The surface that this nanobody covered lay along a strand of its target, a WYL domain-containing protein from Cryobacterium. The strand offered hydrophobic side chains and backbone groups free to form hydrogen bonds, and the site extended onto a helix near the N-terminus and a loop from later in the chain.

Target sequence: MSALEQATVDQVTVNLTYTAAEGQTTRREVEPMIFALTAGQWKLVAWCRLREGIRWFALTRIQRATVTRHPCTGHQIEEIGKPPTLAHSVHF

Starting nanobody: EVQLVESGGGLVQPGGSLRLSCAASGFTFRRYQIAWFRQAPGKEREGVSGIISRYGLIYYADSVKGRFTISSDNAKNTVYLQMNSLRPEDTAVYYCARTGRPYVLGHGESDMKYWGKGTLVTVSS

The predicted pose of the binder on its target:
């Protein structure tokens, strides 16, 4: 948790060991970008170097995160794919 | 010291336009979500639009989509809200706000740590 936050601030990559909903566990190097709460779950929005695209990783499915010294390259909104859900306030 | 200063509010007729500015200082501008909120008299403060300039990440509340445009000028550390096709229900004090941590997308008022003092927009005949 805090290592992922620090890597995002430091703009360095992270090697994730990630278990998909189907149960398959894979490893990939990602460039962390944004932490977002979506449908009650925290997600990491990151550029996946293996897939060459933006992916959303459920924090609860990250088995291991190893911070590297590799700098992130940076990406723009058109590369995010799916924008985060807009936060809302209660109206009465 | 983090400071957010809004300007550009005023009185405008329905269908008119205004551009609000939020001048930011005291932090690494591009890395934080900066968002516009508004509060009409007697109502709770609600989110309007937000931006994280580093990634060009932009969002809008459904009530303003197609009418309002958020943008930034990184050289001036300033976020803009262009408001077109204004309606009487857009009348509110407009605030800019920043999250407490960089690279975190806030989900509402409670996720914002720093607030400007606000600028009044009145849409009336």
């Amino acid at each position: 948790m805090s290592a992922l936050e620090q890597a995002t601030v430091d703009q360095v990559t992270v090697n994730l060991t990630y278990t998909a909903a189907e149960g398959q566990t894979t490893r990939r190097e990602v460039e962390p970008m944004i932490f977002a709460l979506t449908a009650g779950q925290w997600k990491l929005v990151a550029w996946c170097r293996l897939r060459e695209g933006i992916r959303w990783f459920a924090l609860t499915r990250i088995q291991r995160a190893t911070v590297t010294r590799h700098p992130c390259t940076g990406h723009q909104i058109e590369e995010i794919g799916k924008p985060p859900t807009l936060a809302h306030s209660v109206h009465f | 010291e983090v400071q957010l200063v809004e300007s550009g509010g005023g009185l405008v007729q329905p269908g008119g336009s205004l551009r609000l500015s939020c001048a930011a200082s005291g932090f690494t501008f591009r890395r934080y979500q900066i968002a516009w909120f508004r509060q009409a008299p007697g109502k709770e403060r609600e989110g309007v639009s937000g931006i994280i300039s580093r990634y060009g990440l932009i969002y809008y509340a459904d009530s303003v989509k197609g009418r309002f445009t958020i943008s930034s000028d990184n050289a001036k550390n300033t976020v803009y809200l262009q408001m077109n096709s204004l309606r009487p229900e857009d009348t509110a004090v407009y605030y800019c706000a920043r999250t407490g941590r960089p690279y975190v997308l806030g989900h509402g008022e409670s996720d914002m740590k720093y607030w400007g003092k606000g600028t009044l927009v009145t849409v009336s005949s």

Residues are numbered sequentially along each chain, not by an antibody scheme. All structures and outcomes here were computed rather than measured, with each effect resting on how a structure prediction rated the interface.

At the start, the binder's CDR2 rested against target Met33 and Ile34 on the strand and Ile77 and Ile80 in the loop. CDR3 followed the backbone of target Phe35 and Leu37 and reached the helix at Glu5 and Thr8. Each round made one or more replacements in the template, meaning the best design so far, and was compared with it.

Round 1 introduced Tyr55Leu/Pro102Gly, in CDR2 and CDR3 respectively, and the design came out far behind in the prediction. Tyr55 had lain against target Met33 and Ile34 and made a backbone hydrogen bond with Ile77, while Pro102 only grazed Val9. The variant could not be placed reliably on the target. Exchanging rigid proline for glycine may have loosened CDR3, but the two replacements could not be judged separately. Neither was kept.

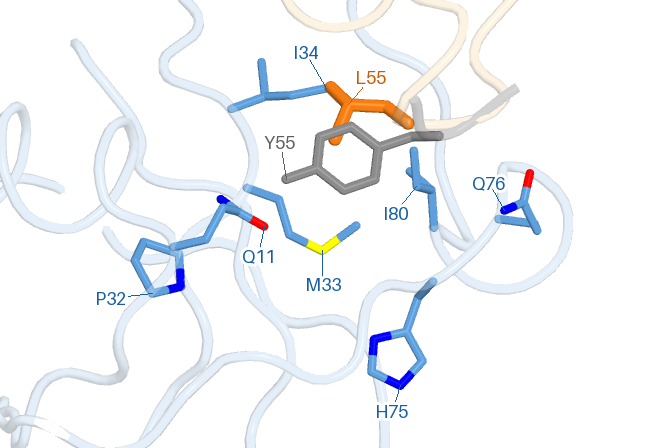
Tyr55Leu, laid onto the earlier pose near target Met33, Ile34 and Gln76, with the old side chain gray, the new one orange and target residues blue. Dashes in these pictures mark polar contacts in a single prediction; the text goes by what most predictions agree on, which may be fewer bonds.

Round 2 tested Tyr103Thr in CDR3, and the modelled interaction got weaker. The tyrosine had leaned on target Thr8 while its backbone paired with Phe35. With threonine, no dependable binding arrangement emerged. A short, polar side chain branched at its first carbon may have covered this spot poorly, and the tyrosine stayed.

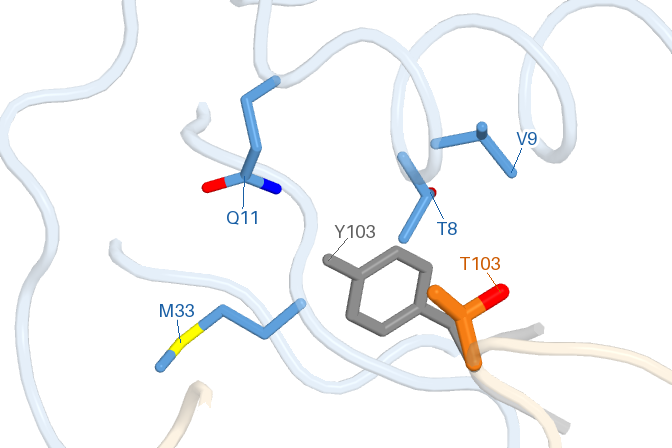
Tyr103Thr beside target Thr8, Val9 and Met33.

With Arg54Tyr/His107Ile in round 3, predicted binding was about the same. In CDR2, Tyr54 hydrogen bonded to target Gln11 as the arginine had. In CDR3, Ile107 gave up the histidine's hydrogen bond to the Leu37 backbone and touched Val90, while a shift in pose brought binder Leu105 against target Phe92. New hydrophobic contact may have offset the lost bond. The template was unchanged.

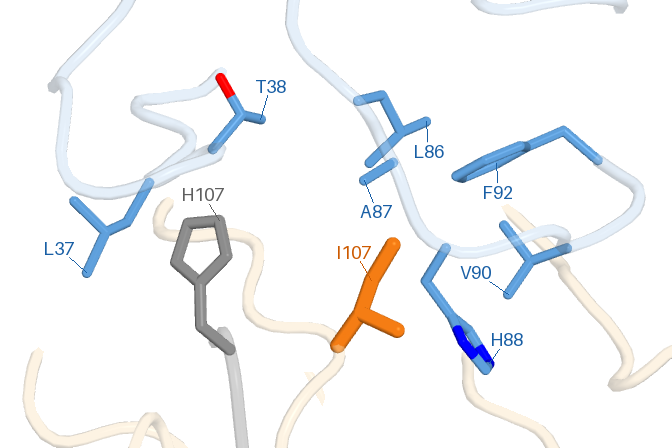
His107Ile among target Leu37, Thr38, Val90 and Phe92.

Ile58Thr in CDR2, the replacement of round 4, left the modelled interface about as good as before. Neither residue held a consistent contact with the target, which probably explains the tolerance. The pose moved and binder Tyr59 met target Phe92, but this brought no advantage, and Ile58 remained.

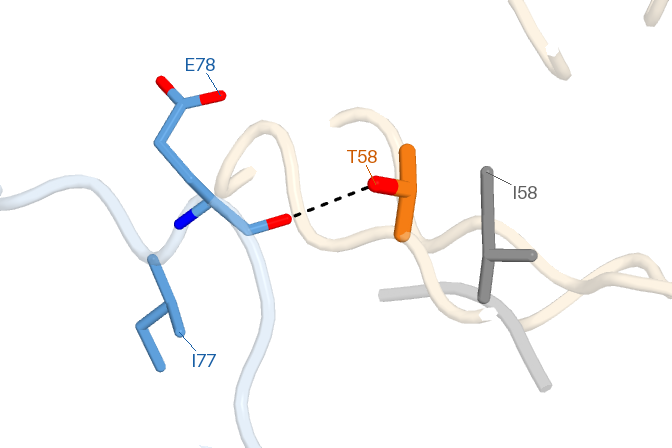
Ile58Thr near target Ile77 and Glu78.

Round 5 made Gly108Asn in CDR3, and the design came out level in the prediction. Although the binder repositioned, the asparagine found no lasting partner on the target, just as the glycine had found none. The replacement was not carried forward.

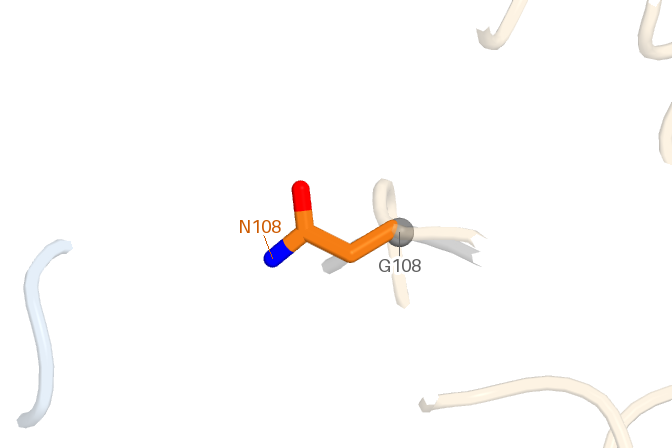
Gly108Asn, with the old binder laid onto the new pose and no target residue close enough to be drawn.

In round 6, Gly56Ser/Tyr103Leu was predicted to weaken binding. Gly56 in CDR2 had only brushed target Gln76 and Ile77, and Tyr103 had bridged Thr8 and the Phe35 backbone. The variant had no trustworthy pose from which to read new contacts. Serine might have restricted a turn that needed glycine's flexibility, but either replacement could have been responsible, and both were dropped.

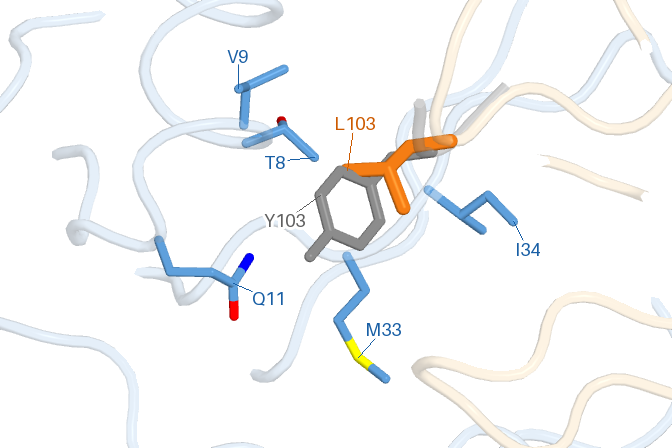
Tyr103Leu near target Thr8, Val9 and Ile34.

Round 7 combined Leu57Gln/Leu105Met, and the modelled interaction neither gained nor lost much strength. In CDR2, Leu57 had touched target Ile34, Ile77 and Ile80, whereas the more polar glutamine reached only Ile34 in the shifted pose. In CDR3, Met105 preserved the leucine's contact with Ala36 and its backbone bond to Phe35, as might be expected of a similarly hydrophobic residue. The template kept both leucines.

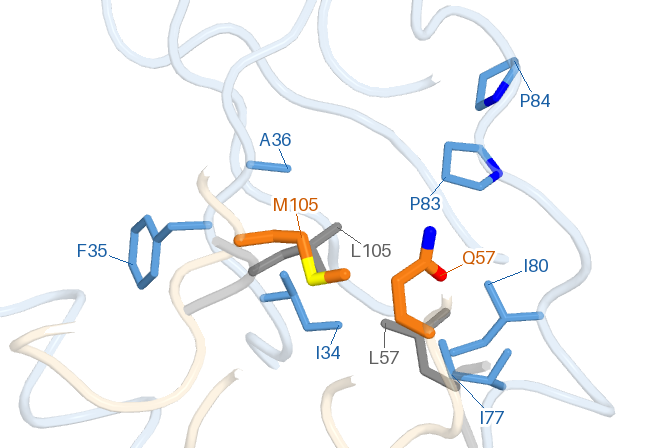
Leu57Gln/Leu105Met with target Ile34, Phe35, Ala36, Ile77 and Ile80.

For Tyr55Phe/Tyr103Arg in round 8, the modelled interface deteriorated. Position 55 lost only a hydroxyl group beside target Met33 and Ile34, while position 103 acquired a long, charged side chain where a ring had rested on Thr8. The charge seemed the harsher change for this partly hydrophobic spot, but that was only an inference, since the pose was uncertain and the replacements came together. The pair was discarded.

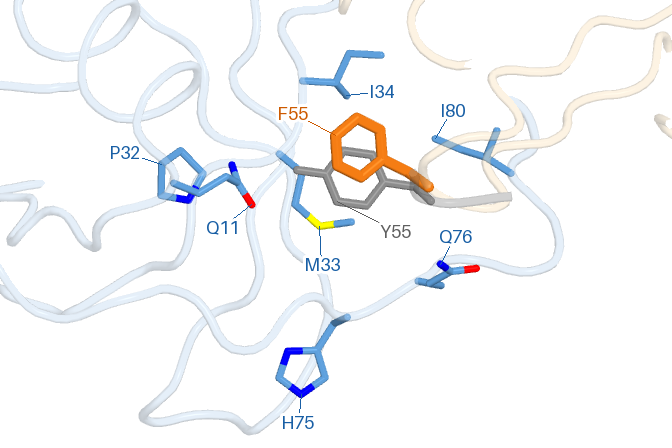
Tyr55Phe beside target Met33, Ile34 and Gln76.

Round 9 placed Gly106Leu in CDR3, and the modelled interaction got stronger. Glycine had made no regular contact with the target. The leucine settled against target Leu37 and Trp42 as the pose adjusted. An aliphatic side chain suits such a leucine and tryptophan surface, and covering this previously unused hydrophobic patch was the likely source of the gain. This design became the template.

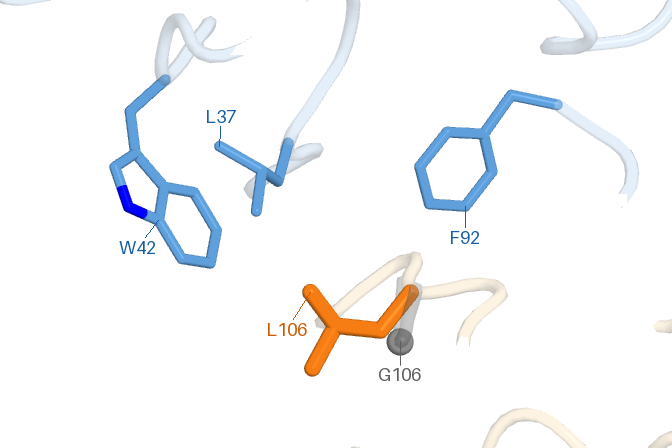
Gly106Leu against target Leu37, Trp42 and Phe92.

Tyr103Trp, tested in round 10, was predicted to weaken binding greatly. In the new template, Tyr103 touched both Thr8 and Val9 on the target helix. Tryptophan kept Thr8 and the backbone bond to Phe35, but it lost Val9 and the binder shifted. The larger ring system may have fitted poorly between helix and strand, although the contacts alone did not explain so large a drop. It was not adopted.

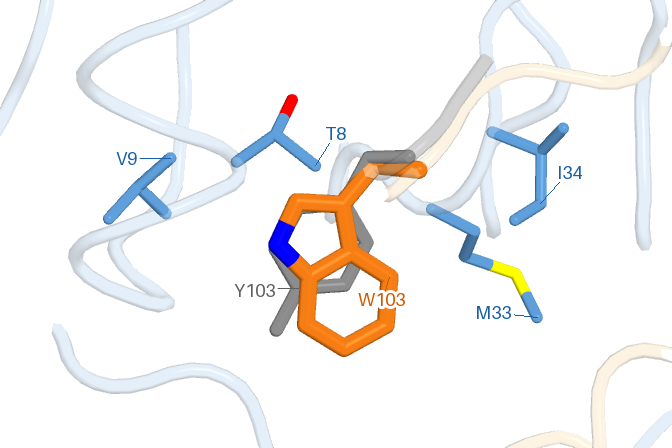
Tyr103Trp among target Thr8, Val9, Met33 and Ile34.

Round 11 paired Tyr103Leu/His107Glu, and the prediction showed no clear difference. Leu103 retained the backbone bond to target Phe35 but lost the helix contacts. His107, by then lying against Val90 and Phe92, gave way to a glutamate beside the more polar Thr38 and His88. As the pose changed, binder Ile58 made a backbone bond with target Ile80, and framework Tyr60 met Glu79. Gains and losses apparently balanced, and the template stood.

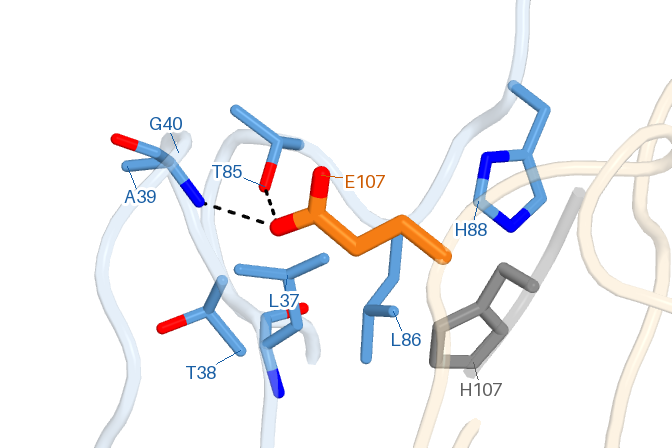
His107Glu near target Leu37, Thr38 and His88.

With Gly56Arg/Leu106Phe in round 12, the design came out behind in the prediction. Arg56 kept the glycine's backbone hydrogen bond to target Gln76, and Phe106 covered Leu37 and Trp42 as the leucine had. In the altered pose, binder Val104 also reached Trp42. The contacts therefore did not account for the decline, which could not be assigned to either bulkier residue. Neither entered the template.

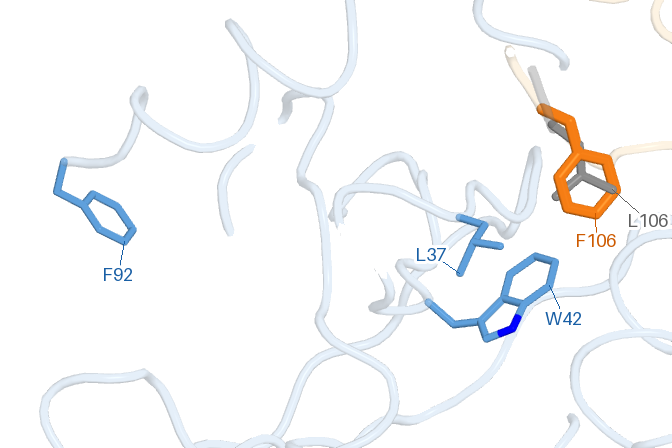
Leu106Phe beside target Leu37, Trp42 and Phe92.

Round 13 tested His107Phe in CDR3, and the modelled interface improved. The histidine had touched target Val90 and Phe92. After a shift in pose, phenylalanine lay against Thr38 and Val90. A nonpolar ring is cheaper to remove from water than histidine's and plausibly suited these methyl-bearing side chains better. Phe107 joined Leu106 in the template.

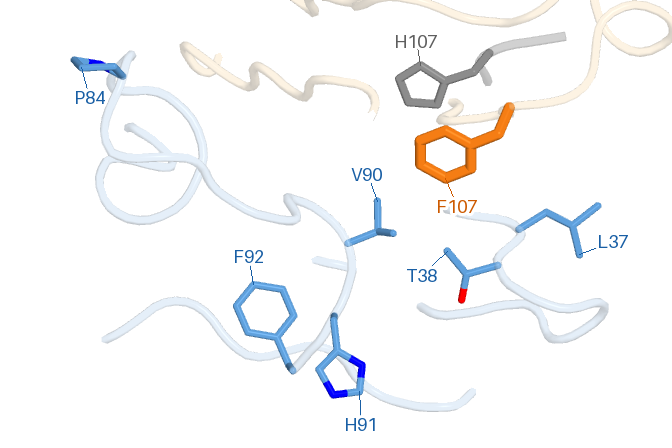
His107Phe among target Thr38, Val90 and Phe92.

In round 14, Tyr103Leu on its own left predicted binding essentially unchanged. The backbone bond to target Phe35 persisted, while contact with Thr8 disappeared. Elsewhere, binder Tyr59 reached target Phe92, and hydrogen bonds were lost from binder Arg54 to target Gln11 and from binder Tyr55 to the Met33 backbone. An aromatic ring thus seemed dispensable at position 103 in this template, but with nothing gained the tyrosine was retained.

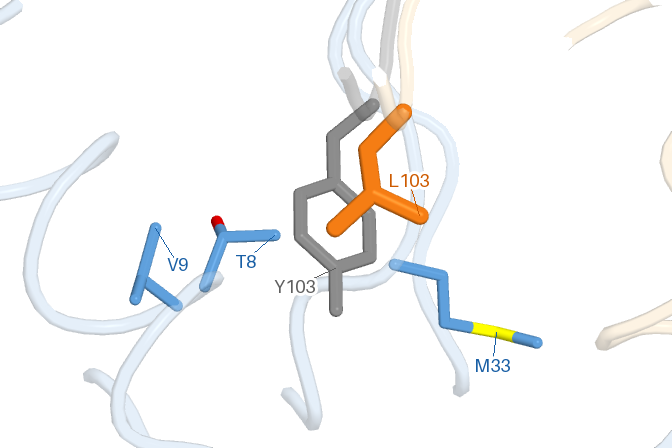
Tyr103Leu with target Thr8, Val9 and Met33.

Round 15 introduced Tyr55Val/Tyr103Leu, and the design came out ahead in the prediction. Val55 could not make the tyrosine's hydrogen bond to the target Met33 backbone, but it still nestled against Met33, Ile34 and Ile77 and kept the backbone bond to Ile77. In the shifted pose, Leu103 touched Ile34 as well as Thr8 and stayed paired with Phe35. Binder Leu105 also reached Ile34, while Arg54 lost its bond to Gln11.

The smaller side chains may have let both loops close around target Ile34. Since Leu103 alone had been neutral in the same template, the gain appeared to need Val55, either by itself or in cooperation with the leucine. Both were carried forward.

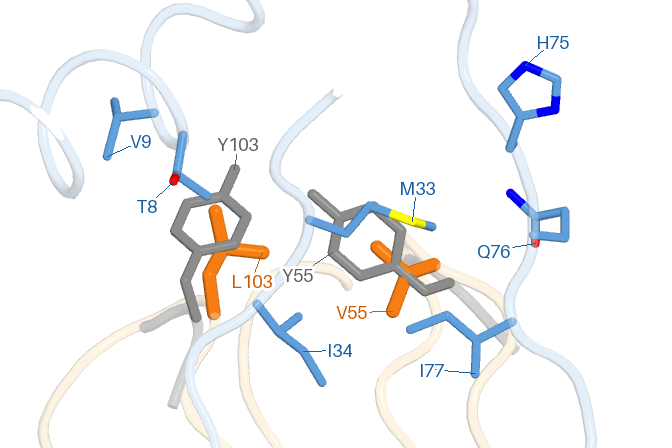
Tyr55Val/Tyr103Leu around target Thr8, Met33, Ile34 and Ile77.

Gly56Arg in CDR2, made singly in round 16, was predicted to weaken binding. The glycine's backbone had hydrogen bonded to target Gln76 and Glu78. Arginine preserved these bonds and added side-chain contact with Gln76, so no lost contact explained the result. Glycine may have permitted a backbone shape that larger residues adopt less easily, which would also fit rounds 6 and 12. Gly56 stayed.

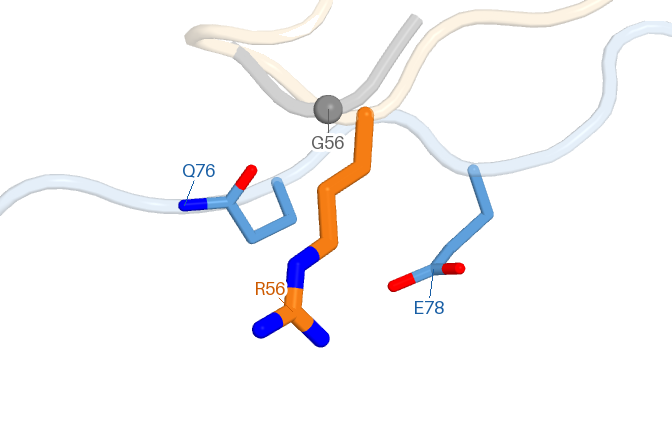
Gly56Arg beside target Gln76 and Glu78.

Round 17 made Ile52Leu in CDR2, and the modelled interaction got much weaker. Isoleucine had pressed against target Ile34, which leucine scarcely reached, and a new contact between binder Arg54 and target Gln11 did not compensate. These isomers differ in where the side chain branches, so the fit against Ile34 probably depended on shape as well as hydrophobicity. The template kept its isoleucine.

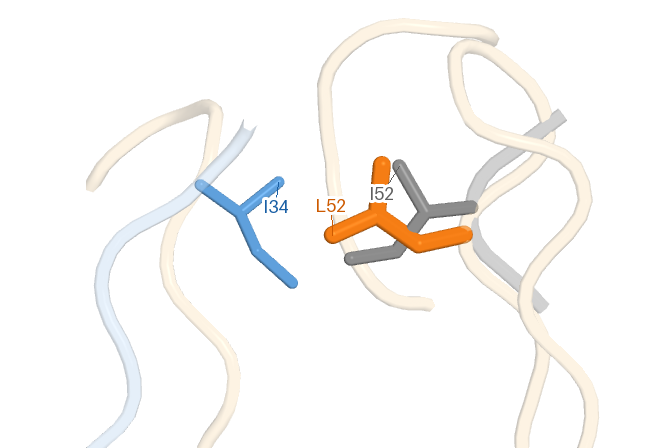
Ile52Leu next to target Ile34.

In round 18, Arg101Tyr/Leu103Met was made in CDR3, and the modelled interface deteriorated. Arg101 had formed a salt bridge with target Glu5, whereas the uncharged tyrosine found no stable partner. Met103 held on to Ile34 and the Phe35 backbone but lost Thr8. Both replacements thus gave up contact with the helix, a plausible cause of the decline, though their shares were unknown. Neither was retained.

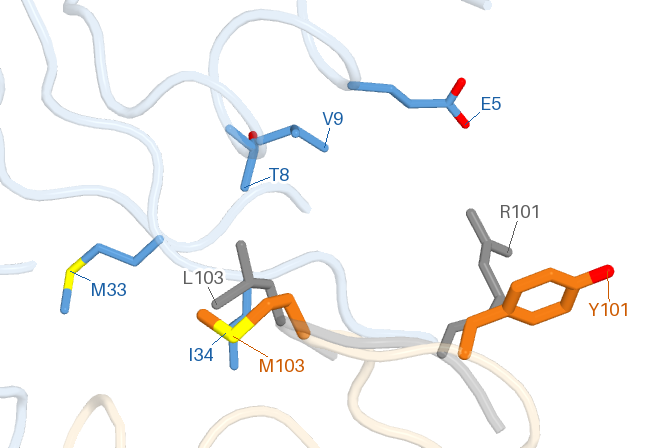
Arg101Tyr/Leu103Met near target Glu5, Thr8 and Ile34.

Round 19 tested Leu57Met in CDR2, and the design fell behind in the prediction. Leucine had lain against target Ile77 and Ile80. The longer, more flexible methionine kept Ile77 but exchanged Ile80 for Ile34 and Trp56. Losing Ile80 was not a complete explanation, because the glutamine of round 7 had also lost it, in another background, without a clear penalty. Leu57 remained.

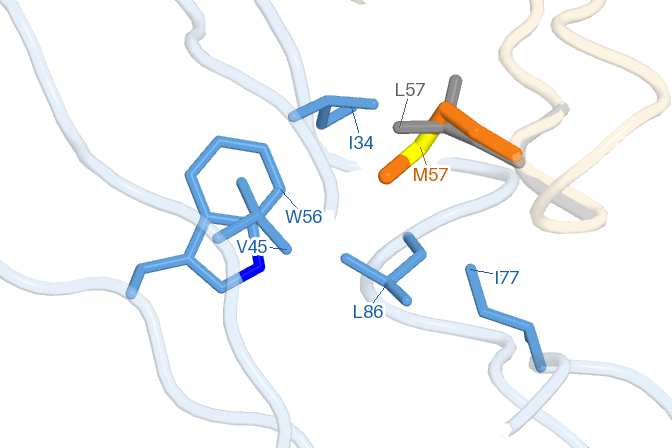
Leu57Met, with the old binder laid onto the new pose, near target Ile34, Trp56 and Ile77.

The best design overall was the one from round 15, carrying Tyr55Val/Tyr103Leu/Gly106Leu/His107Phe. It came out far ahead of the starting nanobody in the prediction, and its interface was modelled with confidence.

Final nanobody: EVQLVESGGGLVQPGGSLRLSCAASGFTFRRYQIAWFRQAPGKEREGVSGIISRVGLIYYADSVKGRFTISSDNAKNTVYLQMNSLRPEDTAVYYCARTGRPLVLLFGESDMKYWGKGTLVTVSS

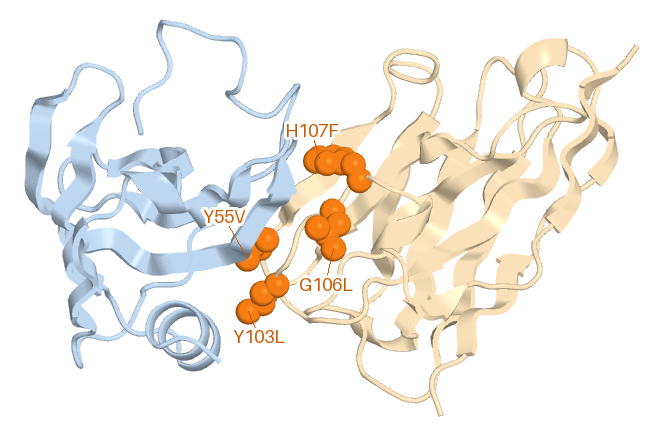
The whole final complex, with the target pale blue, the binder pale orange and the side chains that differ from the start as orange spheres.

The predictions favored a binder that surrounded target Ile34 with aliphatic side chains, supplied by Ile52, Val55, Leu103 and Leu105. They also favored Leu106 on the patch formed by target Leu37 and Trp42, and Leu57 against Ile77 and Ile80. Phenylalanine was preferred to histidine at binder position 107, although it was not among the final pose's steady contacts.

Backbone hydrogen bonds held these side chains in register. Binder positions 103 and 105 paired with the target strand at Phe35 and Leu37, while positions 55, 56 and 58 followed the target loop from Gln76 to Ile80. At the helix, the favored design kept a positive charge, Arg101, opposite target Glu5.

The replacements to avoid, on this computed evidence, were above all leucine at binder position 52 and tryptophan at 103, followed by threonine at 103, arginine at 56 and methionine at 57. Tyr55Leu/Pro102Gly was strongly disfavored as a pair. Overall, the predictions favored closely fitting hydrophobic side chains along the strand, with glycine kept at position 56 and the backbone pairing intact.